Engineer: The target is a cytoplasmic protein from an unclassified Fibrobacter, possibly just one domain of it: MTILLYMNFDELHKLSFKNRGVLSTATQCGCFYCKRLFAPSEITEWTDDGEETALCPYCSIDSVIPNLDNTLNAELLETMNQKFF

The starting nanobody, numbered sequentially along its chain, is: QVQLQESGGGLVQAGGSLRLSCAASGRTFSNFPIGWFRQAPGKEREFVAAVIWSIDIIYYADSVKGRFTISRDNAKNTVFLQMNSLKPEDTAVYYCAGGYSGARLRRGDYYNYWGKGTQVTVSS

Predicted structure:
């Protein structure tokens, strides 16, 4: 059962906030600003407000979300980009 | 610590224009938004416009799009809000804010530096 069948885009957007814990267990993530997919191990910078929110290693925007249930792909990132940027 | 100071508010007739300035001092992160918010008496603070310094991204609230223009000085420490075609419903205290989240730039609770505000009053 994929939990993402029930998540709306606002809930996916929340996964870009205070996501250090979730990202530590994920094998893939993506940025919905620059629409790149990458490994969480590439993340080297975190927000100054407690270092709990990832900054994209390519564009520096805190729009990184983890791949849950293999649903993260370029099309989802594009949709998220258009909704939130 | 970032310090923000607004200026340029005042009283103007409907249809008129004002230009607000936000002077920033201290450390400024290139990926953090600088935004304008406003609050009318008895109402919640609402998003007006924002820019992300490092990538020159600009957003407007629907209620001001086409009438307001956000810009910045290439000397890097001042953001402007040009307000044209002003309406009485634009009357509010306008705040400049510095944030830490580009992905949530429309939400005031993701801004941790705030100016004191400047009053804009639009009379009919």
């Amino acid at each position: 059962m994929t939990i993402l069948l029930y998540m709306n885009f606002d809930e996916l957007h929340k996964l870009s906030f205070k996501n250090r814990g979730v990202l530590s267990t994920a094998t893939q993530c993506g940025c919905f600003y620059c629409k790149r997919l990458f490994a969480p191990s590439e993340i080297t910078e975190w927000t100054d407000d407690g270092e709990e929110t990832a900054l994209c290693p390519y564009c520096s925007i805190d729009s990184v979300i983890p791949n849950l249930d293999n649903t993260l792909n370029a099309e989802l990132l594009e949709t998220m980009n258009q909704k939130f940027f | 610590q970032v310090q923000l100071q607004e200026s340029g508010g005042g009283l103007v007739q409907a249809g008129g224009s004002l230009r607000l300035s936000c002077a920033a001092s201290g450390r400024t992160f290139s990926n953090f938004p600088i935004g304008w918010f406003r609050q009318a008496p008895g109402k919640e603070r609402e998003f007006v416009a924002a820019v992300i310094w490092s990538i020159d991204i600009i957003y407007y609230a629907d209620s001001v799009k086409g009438r307001f223009t956000i810009s910045r000085d290439n000397a890097k420490n001042t953001v402007f809000l040009q307000m044209n075609s002003l309406k009485p419903e634009d009357t509010a205290v306008y705040y400049c804010a510095g944030g830490y989240s580009g992905a949530r730039l429309r939400r005031g609770d993701y801004y941790n530096y705030w100016g004191k505000g400047t009053q804009v009053t639009v009379s009919s």

Analyst: Every structure and binding outcome here comes from modeled complexes, not from measurement.

Engineer: What does the replacement R104S in the binder's CDR3 do?

Analyst: Predicted affinity decreases. R104 forms a salt bridge with target D62, hydrogen-bonds to S16 and lies against H13 and F17. Serine lacks the reach and charge to do the same, and the variant has no reliable modeled position on the target. The starting design remains the incumbent, the best so far.

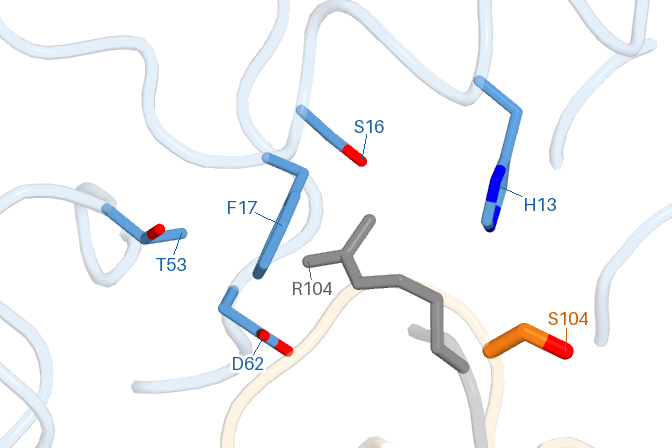
R104S, with the variant overlaid on the earlier pose, the old side chain gray, the new one orange, and target H13, S16, F17, T53 and D62 blue. These views use one predicted model apiece and draw its polar contacts as dashes; some don't hold up in repeat predictions, and the text doesn't count them.

Engineer: What about G102A, in the same loop?

Analyst: It is predicted to improve binding, and becomes the incumbent. Alanine keeps glycine's backbone hydrogen bond to target D62 and adds a methyl group against I61, a plausible hydrophobic gain. Binder L105 also picks up target F85. The benefit comes despite binder F29, I52 and Y100 losing their contacts with target D48, I61 and D49, respectively.

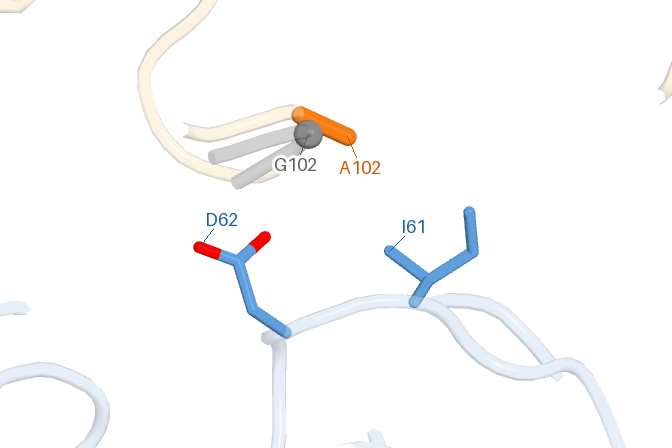
G102A beside target I61 and D62.

Engineer: And L105F, also in CDR3?

Analyst: Predicted affinity increases substantially. Both side chains rest against target F85, but phenylalanine offers a broad aromatic surface that probably suits that ring better. Although binder A103 loses contact with target F32, this variant takes over as the incumbent, carrying A102 and F105.

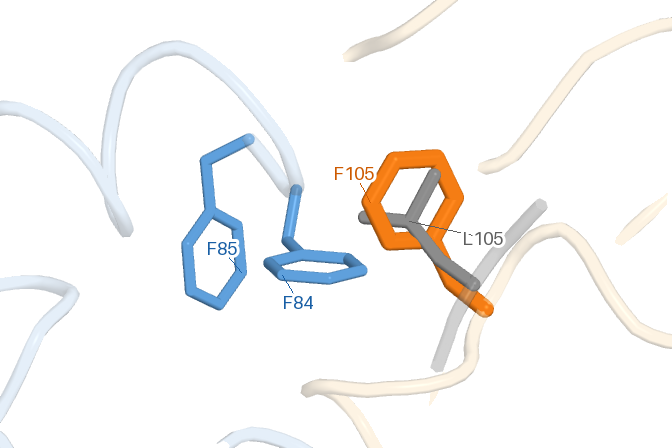
L105F with target F84 and F85.

Engineer: How does R104I fare on that background?

Analyst: It is predicted to impair binding severely, and is dropped. Isoleucine is hydrophobic, but cannot reproduce arginine's salt bridge to target D62 or its side-chain hydrogen bonding. The model finds no dependable binding arrangement, which suggests that a nonpolar side chain is not enough beside target H13 and F17.

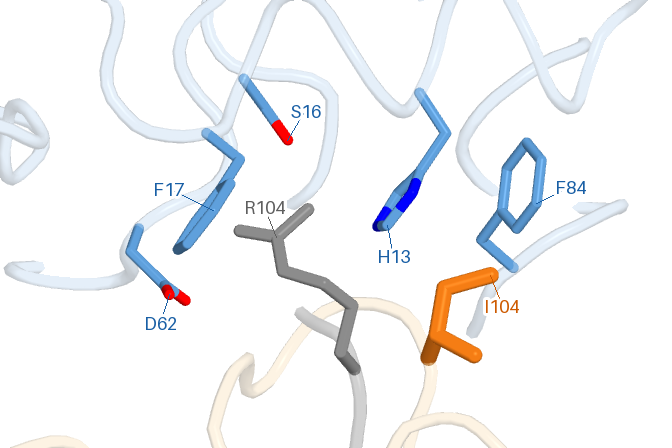
R104I among target H13, S16, F17, D62 and F84.

Engineer: Over in CDR1, what happens with N31I?

Analyst: Predicted affinity is essentially unchanged. In the incumbent, N31 only grazes target L55 and S60, and isoleucine makes no lasting contact. There seems to be little to lose here, and N31 stays.

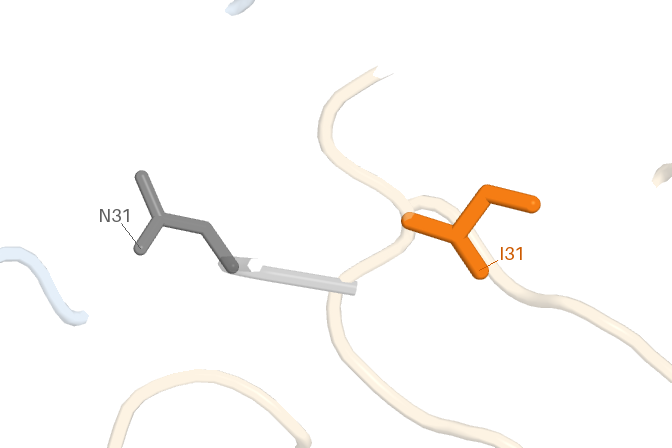
N31I, with the earlier binder overlaid on the new pose and no target residue near enough to draw.

Engineer: And N31H at the same position?

Analyst: That also leaves predicted binding about level. The histidine ring settles against target S60, which asparagine merely brushes, but the closer contact brings no clear benefit. The incumbent stands.

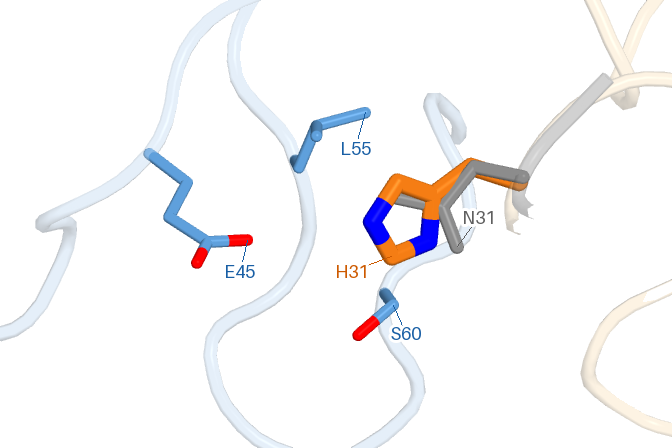
N31H near target E45, L55 and S60.

Engineer: What does R104S do now that A102 and F105 are present?

Analyst: Predicted affinity decreases sharply. Serine hydrogen-bonds to target H13, but arginine's links to D62, S16 and F17 are gone. Binder Y110 also loses target F17, while A103 regains target F32. A small polar group apparently cannot stand in for a long, charged one, so R104 is retained.

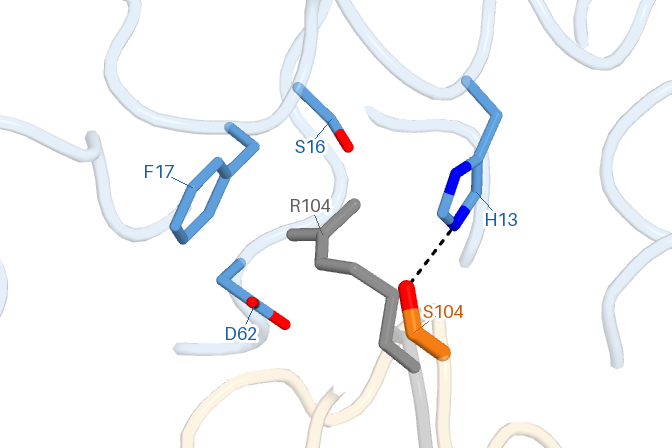
R104S with target H13, S16, F17 and D62.

Engineer: What about its neighbor, with A103L?

Analyst: This is predicted to impair binding, so alanine stays. A103 sits against target D62 and S63, with backbone hydrogen bonds to H13 and D62. Leucine extends to target F32 and F85 and touches H13, but forfeits the backbone bond to H13. Binder Y100 shifts from target F17 to D49, and Y113 gains a hydrogen bond to D48, while binder Y59 loses F85 and R104 loses its packing with H13. The added bulk may be pushing neighbors out of place.

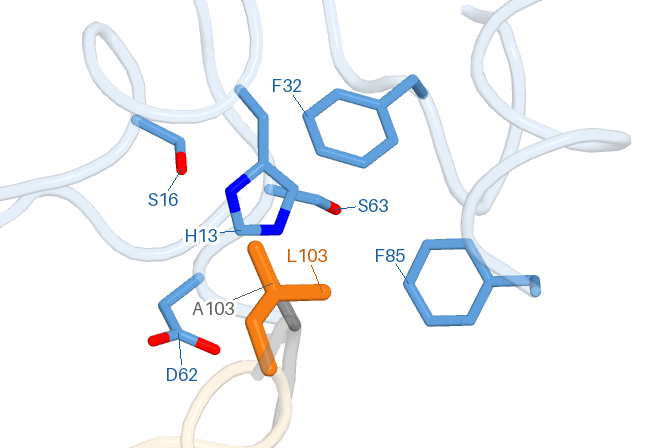
A103L among target H13, S16, F32, D62, S63 and F85.

Engineer: In CDR2, how does I55V compare?

Analyst: Predicted affinity increases, making this the incumbent. Valine keeps isoleucine's hydrophobic contacts with target Y33 and I61. Binder N31 now rests against target S60 and hydrogen-bonds to its backbone. The shorter side chain may let the loops seat more closely, though that is an inference.

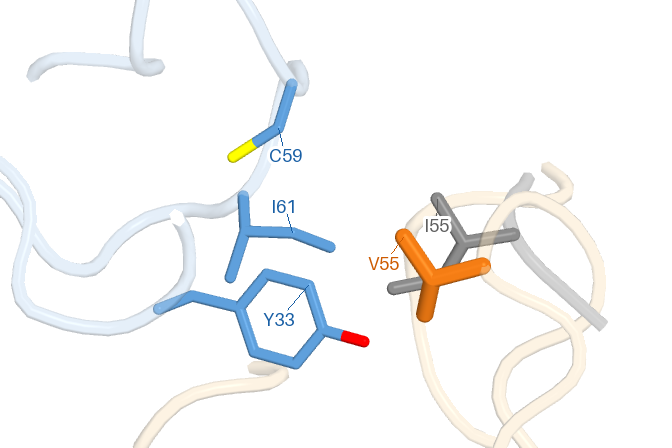
I55V beside target Y33, C59 and I61.

Engineer: Next door, what does D56G do?

Analyst: Predicted binding weakens, and D56 is kept. Neither residue has a persistent target contact, yet binder V55 loses target Y33, and R104 loses a hydrogen bond to the backbone of target S16. Glycine may loosen CDR2, an indirect effect.

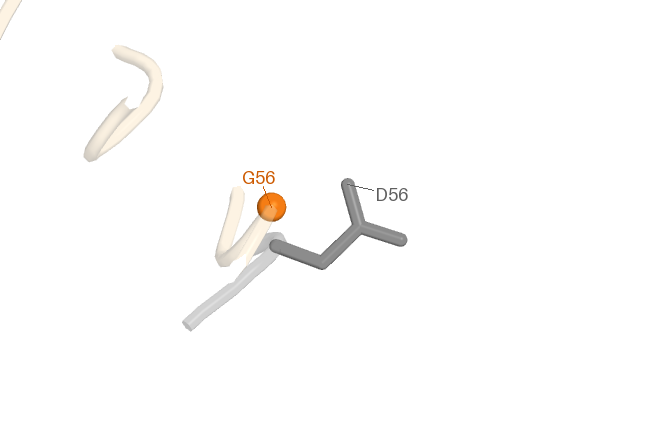
D56G, with no target residue close enough to draw.

Engineer: And S54R, in that same loop?

Analyst: It is predicted to impair binding. S54 only skims target I61. Arginine reaches target S60, but binder N31 loses both its packing and its hydrogen bond there. The long side chain may displace a more useful interaction, and the incumbent holds.

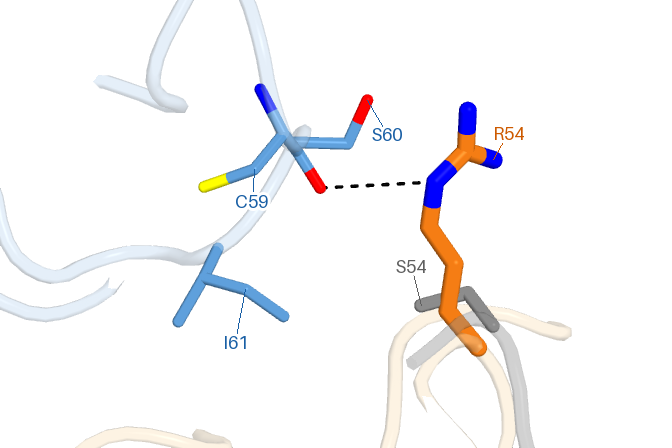
S54R near target C59, S60 and I61.

Engineer: Back in CDR3, what is the effect of Y110A?

Analyst: Predicted affinity decreases by a large margin. Y110 lies against target F17, and alanine makes no stable contact in its place. Binder N31 loses its hold on target S60 too. The tyrosine ring probably both covers F17 and supports the overall fit, so it stays.

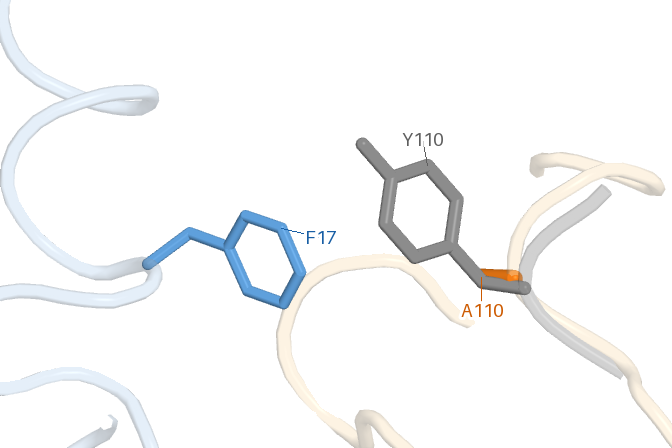
Y110A beside target F17.

Engineer: How about A103P?

Analyst: The prediction is for weaker binding, so it is set aside. Proline keeps the backbone bond to target H13 and the contacts with target F32, D62 and S63, and adds F85. Lacking a backbone NH, however, it cannot donate a hydrogen bond to D62. Binder R104 also loses its D62 salt bridge and its bond to the S16 backbone, which binder Y59's new hydrogen bond to the F85 backbone apparently fails to offset. As with leucine, extra contact comes at the expense of backbone bonding.

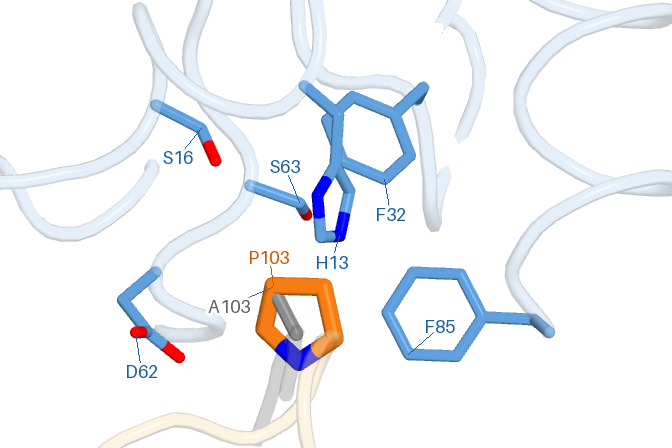
A103P among target H13, S16, F32, D62, S63 and F85.

Engineer: What happens with I57K in CDR2?

Analyst: Predicted affinity holds about steady. Lysine lies against target Y33 as isoleucine does, presumably using the hydrocarbon part of its side chain. The incumbent keeps I57.

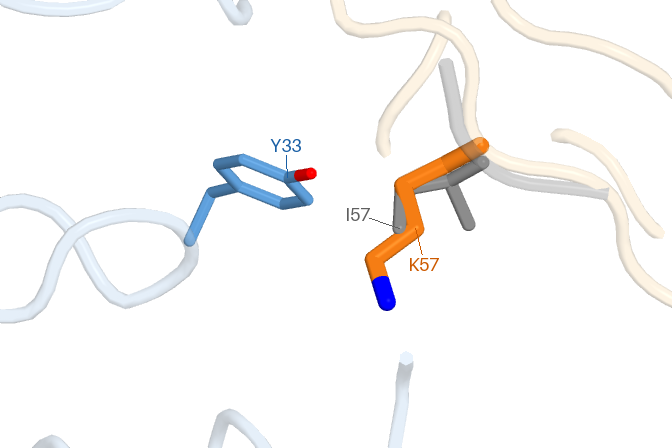
I57K beside target Y33.

Engineer: And Y100K in CDR3?

Analyst: There is little change in predicted binding, and Y100 remains. Tyrosine contacts target F17, whereas lysine only brushes D62, and binder R104 loses its bond to the backbone of target S16. The contacts don't explain why these losses cost so little, but Y100 appears less important than Y110.

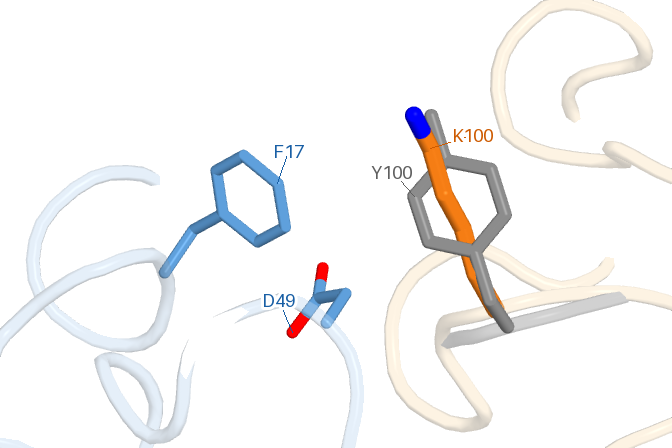
Y100K with target F17 and D49.

Engineer: What does I58T in CDR2 do?

Analyst: It is predicted to be roughly neutral. Neither isoleucine nor threonine engages the target consistently, so the added polarity seems to matter little. The incumbent is unchanged.

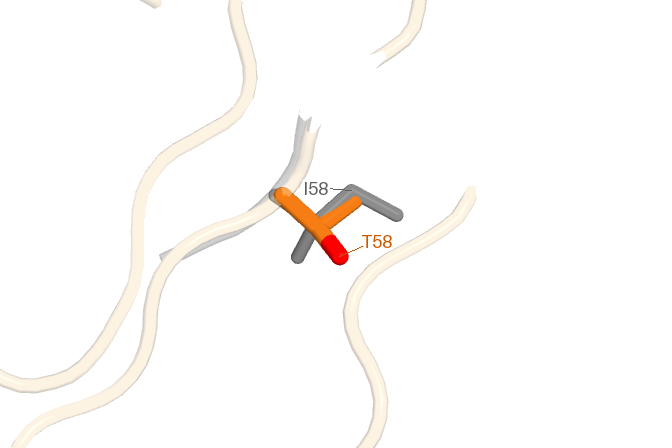
I58T, with no target residue within drawing range.

Engineer: Which design is best overall?

Analyst: The one combining I55V, G102A and L105F. It is predicted to bind far better than the start, with a confidently modeled interface. Its sequence is: QVQLQESGGGLVQAGGSLRLSCAASGRTFSNFPIGWFRQAPGKEREFVAAVIWSVDIIYYADSVKGRFTISRDNAKNTVFLQMNSLKPEDTAVYYCAGGYSAARFRRGDYYNYWGKGTQVTVSS

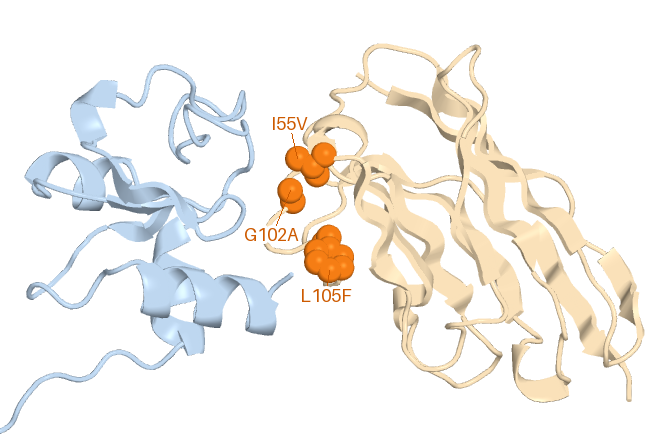
The whole final complex, with the target pale blue, the binder pale orange and the side chains that differ from the start as orange spheres.

Engineer: So what does this target want from a binder?

Analyst: The predictions favor a CDR3 organized around target D62. Binder S101 and the backbones of A102 and A103 hydrogen-bond to it, while R104 supplies a salt bridge and also engages target H13, S16 and F17. Alanine is preferred over glycine at 102, beside target I61, and over leucine or proline at 103.

Around that polar center, they favor aromatic side chains: binder F105 against target F85, and Y110 against F17. In CDR2, the compact, hydrophobic V55 suits target Y33 and I61. Binder positions 31, 57, 58 and 100 tolerate the replacements tried, without clear gain.

The predictions argue against replacing R104 with serine or isoleucine, removing the ring at 110, enlarging 103 or removing its backbone NH, and placing arginine at 54 or glycine at 56. Extra contacts tend not to help when they disturb the hydrogen bonds already holding the loops to the target.